The starting design is an 86-residue minibinder directed at a bacterial protein annotated as calpastatin. All structures and binding effects described here are inferred by computation rather than measured.

Target sequence: MEDRHDLQRFVDAQDPVMDRVLAEIGAGRKTTHWMWFIFPQLASLGRSSTARLYGLHGREEALAYWQHPVLGPRLRQCCERLLEVPGHASALQIFGSPDDLKLRSSLTLFAAVAPEEPVFRRLLERFYDGHPDPLTAGQL

Starting binder sequence: PEVPPAELAALPPAERARVEARAARLNVLEDEIYRLIDRILREHPGPEGQRAGTRFMAMAAQAFDDEDAKRALIRELRRWLRENPQ

The two are predicted to dock like this:
Amino acid sequence: MEDRHDLQRFVDAQDPVMDRVLAEIGAGRKTTHWMWFIFPQLASLGRSSTARLYGLHGREEALAYWQHPVLGPRLRQCCERLLEVPGHASALQIFGSPDDLKLRSSLTLFAAVAPEEPVFRRLLERFYDGHPDPLTAGQL
Amino acid sequence: PEVPPAELAALPPAERARVEARAARLNVLEDEIYRLIDRILREHPGPEGQRAGTRFMAMAAQAFDDEDAKRALIRELRRWLRENPQ
């Protein structure tokens, strides 16, 4: 359990919108604002105070997020739904700028902390030719 | 913001225009909400600002797709900033 990273902030933001998030991903078009807390990236990459609030502080917090009984399964579900979008749609078409870059950062982070879960690598292969985000990789 | 193309294309033209106009209004309100939340977090970086930012973020998530709730939330955010000057 121990929520010493305050992961509850992610659960609170996600609870009222998870159905909408999954519907938008499934439709292949993100149209509302949820990137910060659905596909979190390293806090050091955040350019706004909101991005830093929902940023993860290194490998340890990202692992805690992945192992969280609510957040981990939700992240996997979002990623699996995203893999189901027809393969011709790009991350830029689905997420827009700059959220497509945040997706790459988030996938890179979680591929590193959860190597047993193939979905992150599969999405990196599909959308980014298997190339991780160098800013994220450089900090891990 | 767009309704999925199949759903939008299935609407009569006048109804499609109303849906698109409403989506545009909601986007404008949502942008303002997140701008104000970011301002709270930036101007009040300590624990009290973070608690307020987290609370308002949860309220913003609950107000999605509700124009009146978004307008009310903007008033609440502006009130908080007035009552908590930097």
């Amino acid at each position: 359990m121990e929520d010493r990273h305050d992961l509850q902030r992610f659960v609170d933001a996600q609870d009222p919108v998870m159905d909408r998030v999954l519907a938008e991903i499934g439709a292949g078009r993100k149209t509302t604002h949820w990137m910060w807390f659905i596909f979190p990236q390293l806090a050091s990459l955040g350019r706004s105070s909101t991005a830093r609030l929902y940023g993860l502080h290194g490998r340890e917090e990202a692992l805690a997020y992945w192992q969280h009984p609510v957040l981990g399964p939700r992240l996997r579900q979002c990623c699996e739904r995203l893999l189901e979008v027809p393969g011709h749609a790009s991350a830029l078409q689905i997420f827009g700028s700059p959220d497509d870059l945040k997706l790459r950062s988030s996938l890179t982070l979680f591929a590193a902390v959860a190597p047993e879960e193939p979905v992150f690598r599969r999405l990196l292969e599909r959308f980014y030719d298997g190339h991780p985000d160098p800013l994220t990789a450089g900090q891990l | 913001p767009e309704v999925p193309p199949a759903e939008l294309a299935a609407l009569p033209p006048a109804e499609r225009a109303r849906v698109e106009a409403r989506a545009a209004r909601l986007n404008v309100l949502e942008d303002e909400i997140y701008r104000l939340i970011d301002r709270i977090l930036r101007e009040h970086p300590g624990p009290e600002g973070q608690r307020a930012g987290t609370r308002f973020m949860a309220m913003a998530a609950q107000a999605f797709d509700d124009e009146d709730a978004k307008r009310a939330l903007i008033r609440e955010l502006r009130r908080w900033l007035r009552e908590n000057p930097q």

The binder rests on the target mainly through its second and third helices. On helix 2, Glu30 lies against target His33, while Tyr34 touches target His33 and Trp36 and hydrogen bonds to the histidine's backbone. Further along, Asp38 hydrogen bonds to target Ser49 and Thr50, and Leu41 covers those residues and target Leu53.

On helix 3, Thr54 meets target Arg9, Met57 meets target Tyr54, and Ala61 and Gln62 lie against target Pro16. In the following loop, Phe64 leans on target Arg20, which also forms a salt bridge with binder Asp65.

Each candidate makes one or more substitutions in the best binder so far, called the reference, and is compared with it.

## Candidate 1: Arg42Ile

Taken on its own, Arg42Ile is predicted to disfavor binding, so the starting design remains the reference. Binder Arg42, on helix 2, only grazes target Ser49, yet with isoleucine there the binder cannot be placed reliably. So slight a contact does not explain the decline.

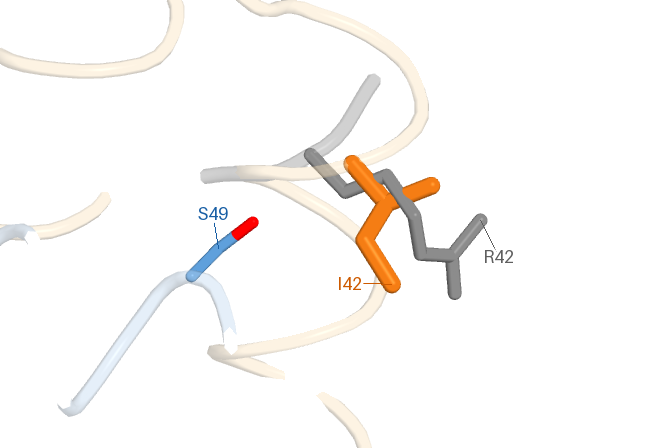
Arg42Ile beside target Ser49, with the old side chain in gray, the new one in orange and the target in blue. Each close-up shows one of several predicted models, with close polar atoms joined by dashes; the text follows the consensus of the predictions, so the two can differ.

## Candidate 2: Leu41Thr

The predicted binding outlook for Leu41Thr is strongly negative, and leucine stays. Binder Leu41 spans target Ser49, Thr50 and Leu53, whereas the variant has no well-defined binding mode. Threonine is shorter and more polar, and probably cannot cover this partly nonpolar patch.

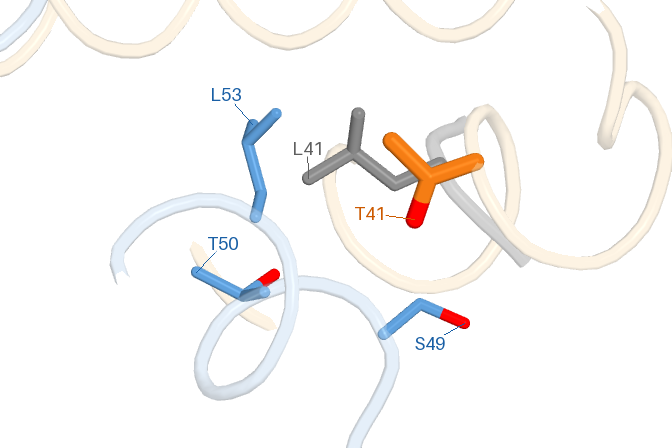
Leu41Thr with target Ser49, Thr50 and Leu53.

## Candidate 3: Glu2Asp + Ile37Arg

With Glu2Asp + Ile37Arg, computed affinity falls far below the reference, and neither substitution is kept. Binder Glu2, in the N-terminal loop, brushes target Thr31, and Ile37 on helix 2 brushes target Thr50. No dependable complex emerges for the pair. Putting a long, charged side chain in place of isoleucine is the more drastic change, but this candidate cannot separate the effects.

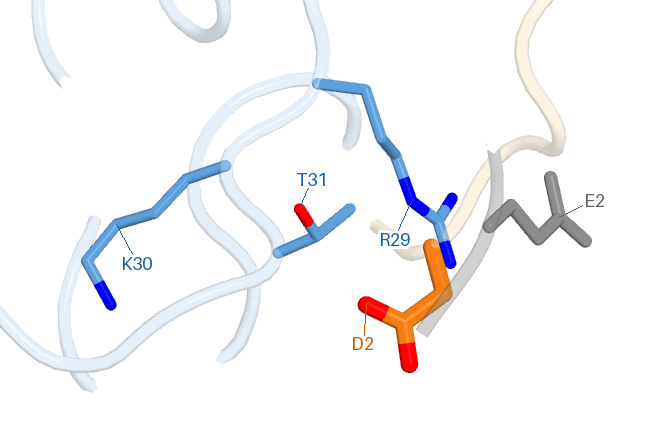
Glu2Asp near target Arg29, Lys30 and Thr31, with the variant overlaid on the earlier pose.

## Candidate 4: Glu2Tyr

By itself, Glu2Tyr is predicted to favor binding, and it enters the reference. Where glutamate skimmed target Thr31, tyrosine lies against target Arg20 and Glu24 and hydrogen bonds to the latter. Binder Met57 also gains contact with target Thr50. The benefit may come from the new contacts, or simply from removing a negative charge from a loop that can approach acidic target Glu24.

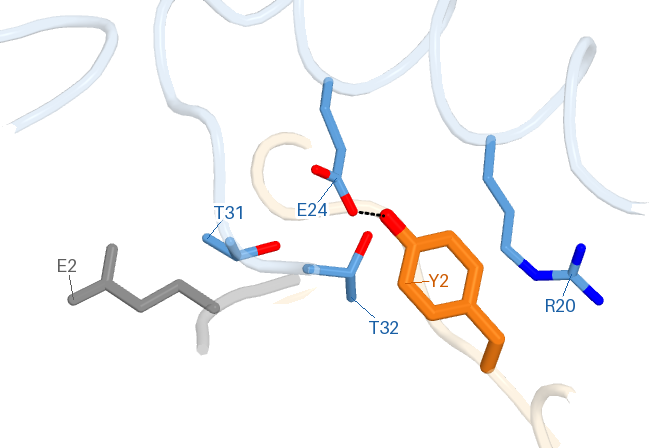
Glu2Tyr with target Arg20, Glu24, Thr31 and Thr32, the old binder overlaid on the new pose.

## Candidate 5: Asp38Tyr + Leu41Asn

For Asp38Tyr + Leu41Asn, the modelled binding outlook is strongly negative, and the reference stands. The pair removes both the carboxylate that hydrogen bonds to target Ser49 and Thr50 and the leucine that reaches target Leu53. No reliable placement results. Candidate 2 suggests that losing leucine could be enough, though the effects are not isolated here.

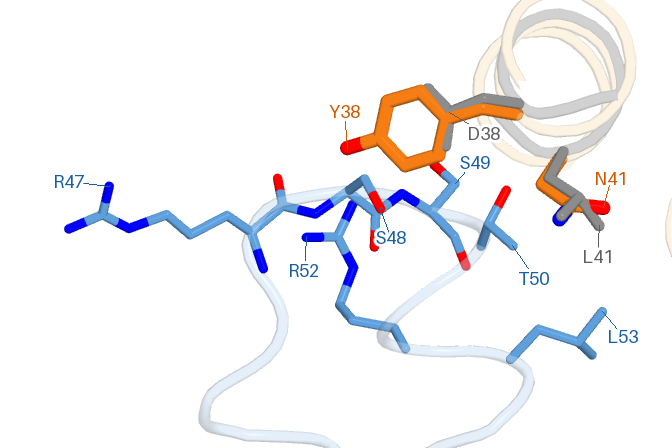
Asp38Tyr + Leu41Asn overlaid on the earlier pose, near target Ser49, Thr50, Arg52 and Leu53.

## Candidate 6: Ala58Lys

Ala58Lys brings a decline in predicted affinity and is set aside. Binder Ala58, on helix 3, scarcely reaches target Asp12, while lysine lies against it. Opposite charges look promising, so the contacts do not explain the result. No salt bridge appears, and the cost of confining and partly desolvating lysine may go unpaid.

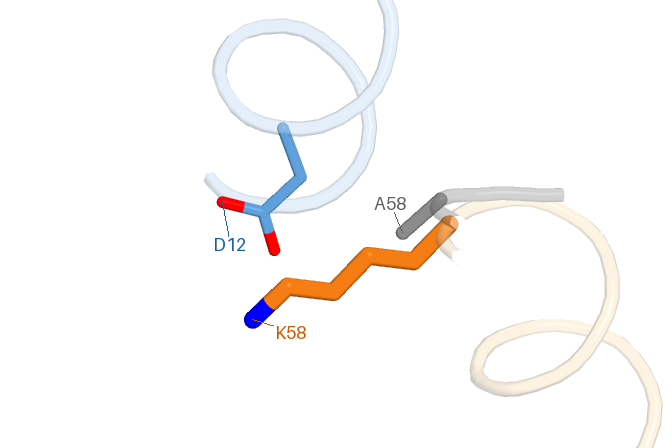
Ala58Lys beside target Asp12.

## Candidate 7: Tyr2Trp

On its own, Tyr2Trp is predicted to be neutral for binding, so tyrosine remains. Tryptophan keeps the contact with target Arg20 but trades target Glu24, including the hydrogen bond, for target Ala23. That hydrogen bond therefore seems dispensable.

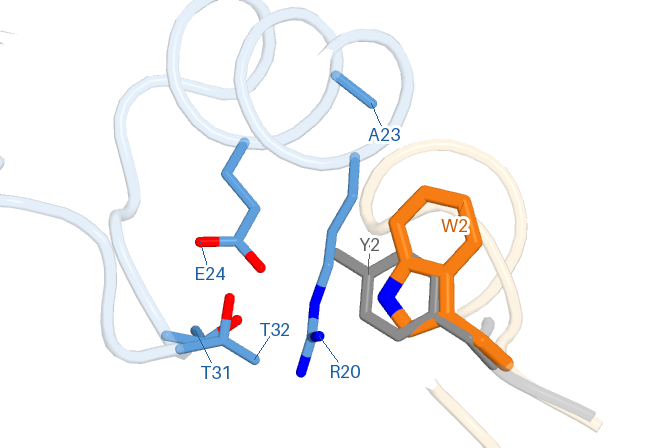
Tyr2Trp with target Arg20, Ala23 and Glu24.

## Candidate 8: Asp38Tyr

The computed binding outlook for Asp38Tyr is neutral, and aspartate is retained. Binder Asp38 accepts hydrogen bonds from the backbone of target Ser49 and Thr50 and from the threonine hydroxyl, a natural role for a carboxylate at the start of a target helix. Tyrosine instead meets target Leu101, Asp133 and Leu135, hydrogen bonding to the aspartate. Because the binder now sits differently, the tie does not show that tyrosine fits the original site.

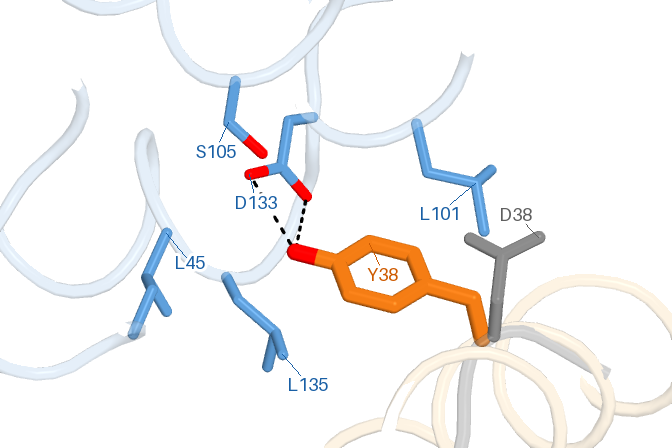
Asp38Tyr with target Leu101, Asp133 and Leu135, the old binder overlaid on the new pose.

## Candidate 9: Tyr34Ile

Tyr34Ile improves on the reference in predicted affinity and is carried forward. Tyrosine touches target His33 and Trp36, while isoleucine keeps only the tryptophan. Binder Met57 also loses contact with target Phe37 and Thr50. Lost contacts hardly explain a gain, but a compact nonpolar side chain may fit against the indole ring more easily.

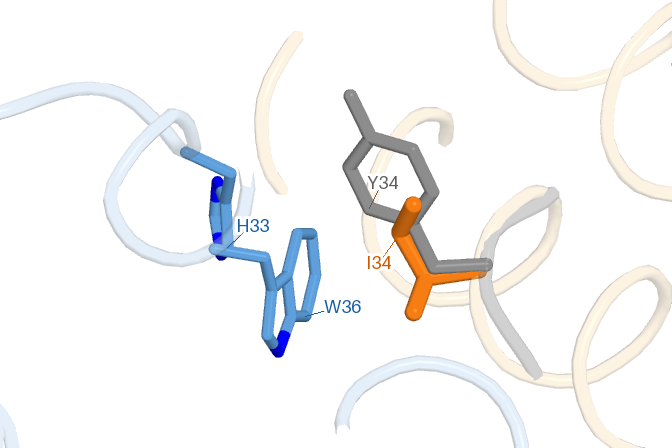
Tyr34Ile with target His33 and Trp36.

## Candidate 10: Pro5Gln + Leu41Asn

Taken together, Pro5Gln + Leu41Asn are predicted to disfavor binding strongly, and both are dropped. In the reference, Pro5 on helix 1 rests against target Glu24 and Ala27, and Leu41 covers its usual patch. The variant finds no convincing position. The proline's share is unknown, but a large loss again accompanies a polar residue at binder position 41.

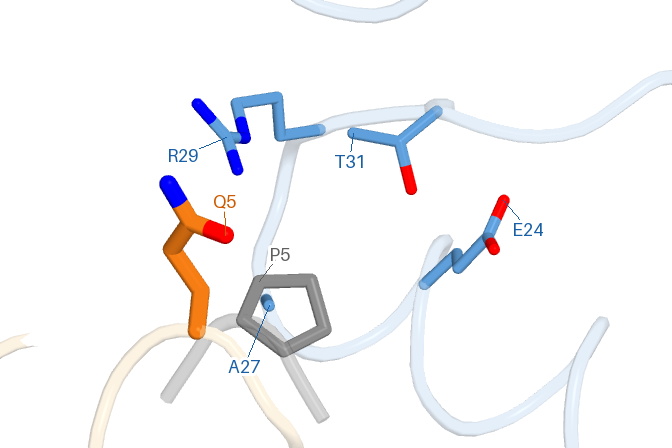
Pro5Gln overlaid on the earlier pose, near target Glu24, Ala27, Arg29 and Thr31.

## Candidate 11: Arg42Gly

For Arg42Gly, the expected effect on binding is neutral, and the reference is unchanged. Glycine, like arginine, only grazes target Ser49. Since the side chain can be removed without evident cost, the decline in candidate 1 probably reflects the introduction of isoleucine more than the loss of arginine.

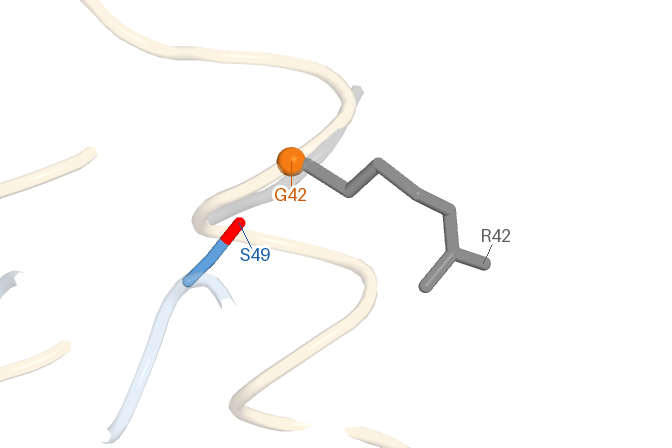
Arg42Gly beside target Ser49.

## Candidate 12: Ile37Arg

Ile37Arg produces a steep decline in modelled affinity and is rejected. Isoleucine makes only glancing contact with target Thr50, yet arginine leaves the complex poorly defined. This substitution alone could account for candidate 3. There may be too little room here for a long, charged side chain.

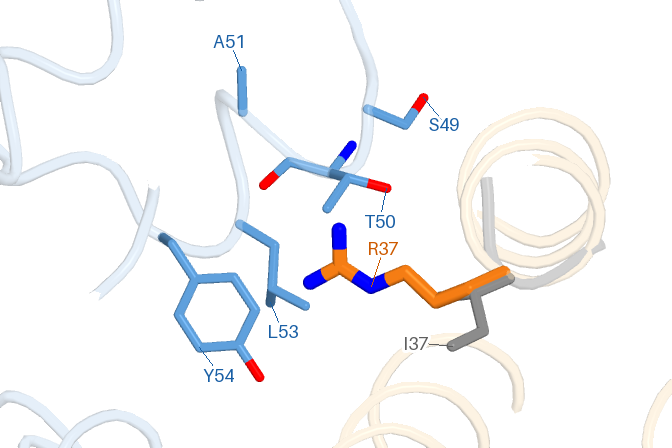
Ile37Arg overlaid on the earlier pose, near target Ser49, Thr50, Leu53 and Tyr54.

## Candidate 13: Ile37Met

Taken alone, Ile37Met is predicted to disfavor binding strongly, so isoleucine stays. Again the binder cannot be placed with confidence, although methionine is uncharged and nonpolar. The light contact with target Thr50 does not explain this sensitivity. Isoleucine's compact, branched shape may support the binder's own packing or the seating of helix 2.

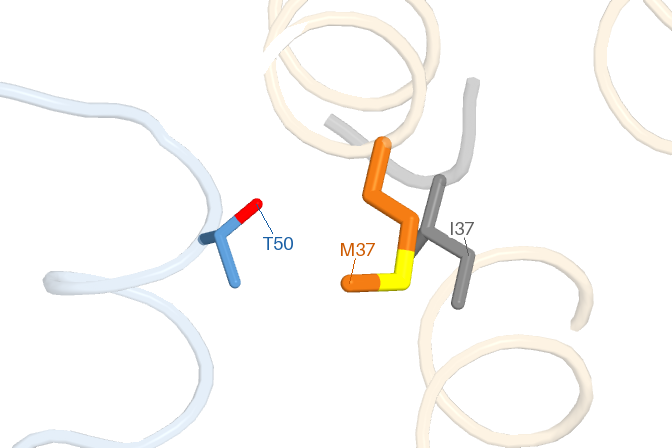
Ile37Met beside target Thr50.

## Candidate 14: Glu30Asp

The predicted binding outlook for Glu30Asp is neutral, and it is not adopted. Both side chains lie against target His33. Shortening the residue by a methylene group preserves its charge and its contact, which fits the lack of change.

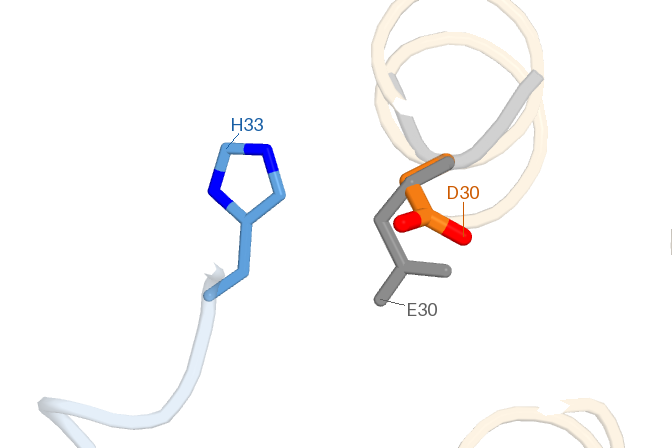
Glu30Asp beside target His33.

## Candidate 15: Tyr2Arg

With Tyr2Arg, computed affinity shows no real departure from the reference, which keeps tyrosine. Arginine gives up target Arg20 and Glu24 and finds no lasting partner, while binder Phe64 gains contact with target Thr32. As tryptophan and arginine both match tyrosine, the gain in candidate 4 may owe more to removing glutamate than to any particular new contact.

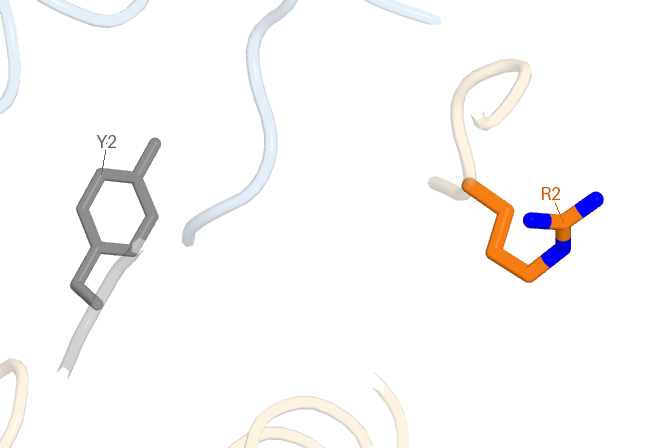
Tyr2Arg with the old binder overlaid on the new pose and no target residue near enough to draw.

## Candidate 16: Glu30Gly

By itself, Glu30Gly is predicted to favor binding strongly, and it joins the reference. Glutamate lay against target His33, which glycine hardly touches. Binder Asn27 now meets that histidine and hydrogen bonds to the backbone of target Thr31. Binder Tyr2 gains contact with target Ala23 and loses its hydrogen bond to target Glu24.

Glycine usually destabilizes a helix, so something presumably outweighs that cost. Because aspartate made no difference, removing the charge or the remaining bulk may let helix 2 settle more comfortably.

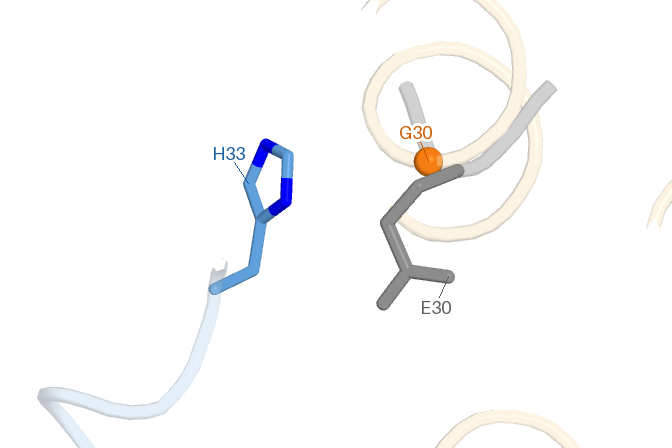
Glu30Gly beside target His33.

## Candidate 17: Ala61Asn + Phe64Ile

The modelled binding outlook for Ala61Asn + Phe64Ile is positive, and both are carried forward. Alanine touched target Ala13 and Pro16. Asparagine hydrogen bonds to the backbone of target Ala13, as its amide is well suited to do, and lies against target Pro16, Val17 and Phe37. Isoleucine keeps phenylalanine's contacts with target Val17 and Arg20 and adds target Thr32.

Elsewhere, binder Met57 regains target Phe37, and binder Asp65 recovers its salt bridge with target Arg20. Binder Asn27 loses its new contacts, and binder Thr54 leaves target Arg9. Neither substitution can be credited separately.

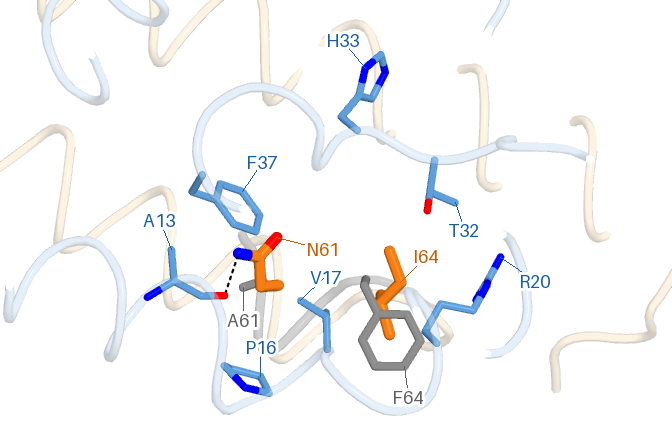
Ala61Asn + Phe64Ile with target Ala13, Pro16, Val17, Arg20, Thr32 and Phe37.

## Candidate 18: Ile64His

Ile64His leaves predicted affinity about level with the reference, and isoleucine is retained. Histidine keeps target Val17 but loses target Arg20 and Thr32, and the salt bridge from binder Asp65 disappears. These contacts seem to contribute little on balance.

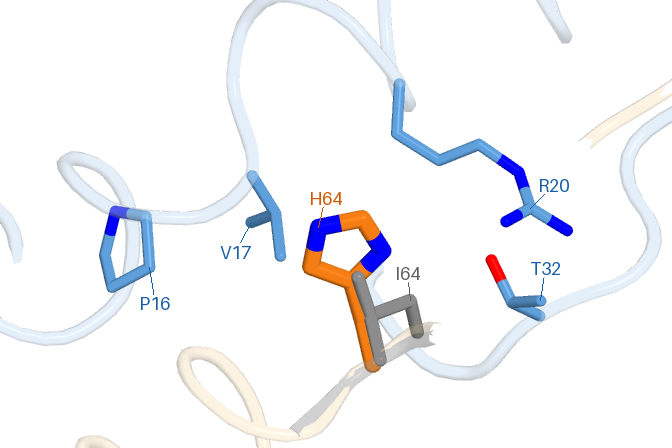
Ile64His with target Pro16, Val17, Arg20 and Thr32.

## The resulting design

Candidate 17 is the best overall, combining Glu2Tyr + Glu30Gly + Tyr34Ile + Ala61Asn + Phe64Ile. It is predicted to bind far better than the starting design, and its interface is modelled with confidence.

Final binder sequence: PYVPPAELAALPPAERARVEARAARLNVLGDEIIRLIDRILREHPGPEGQRAGTRFMAMANQAIDDEDAKRALIRELRRWLRENPQ

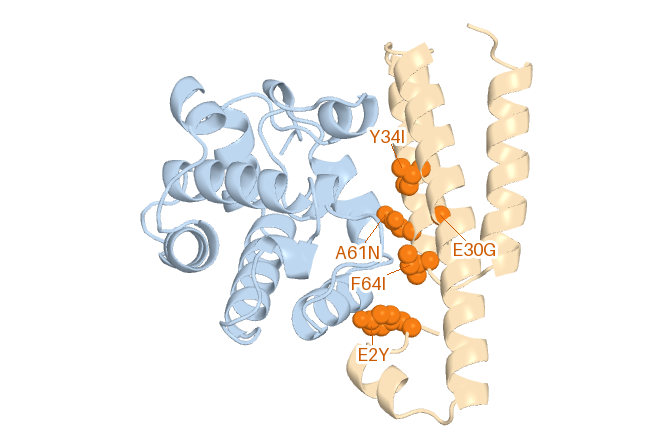
The final complex, with the target in pale blue, the binder in pale orange and the side chains that differ from the start as orange spheres.

On binder helix 2, the predictions favor leucine at position 41 over target Ser49, Thr50 and Leu53, with isoleucine nearby at 37. They also favor compact, nonpolar isoleucine at 34 against target Trp36, and glycine rather than an acidic residue at 30, near target His33. In the final complex, binder Asp31 hydrogen bonds to that histidine. Aspartate at 38 suits the backbone of target Ser49 and Thr50 and may help set the binding mode.

On helix 3 and the following loop, the favored design places Met57 against target Trp36, Phe37 and Tyr54. It pairs a hydrogen-bonding asparagine at 61 with isoleucine at 64, around target Ala13, Pro16 and Val17, although histidine serves about equally at 64. Binder position 2 is also permissive, with tyrosine preferred to glutamate and matched by tryptophan or arginine.

The predictions argue most strongly against short polar residues at binder position 41 and against arginine or methionine at 37. Less severely, they also disfavor isoleucine at 42 and lysine at 58.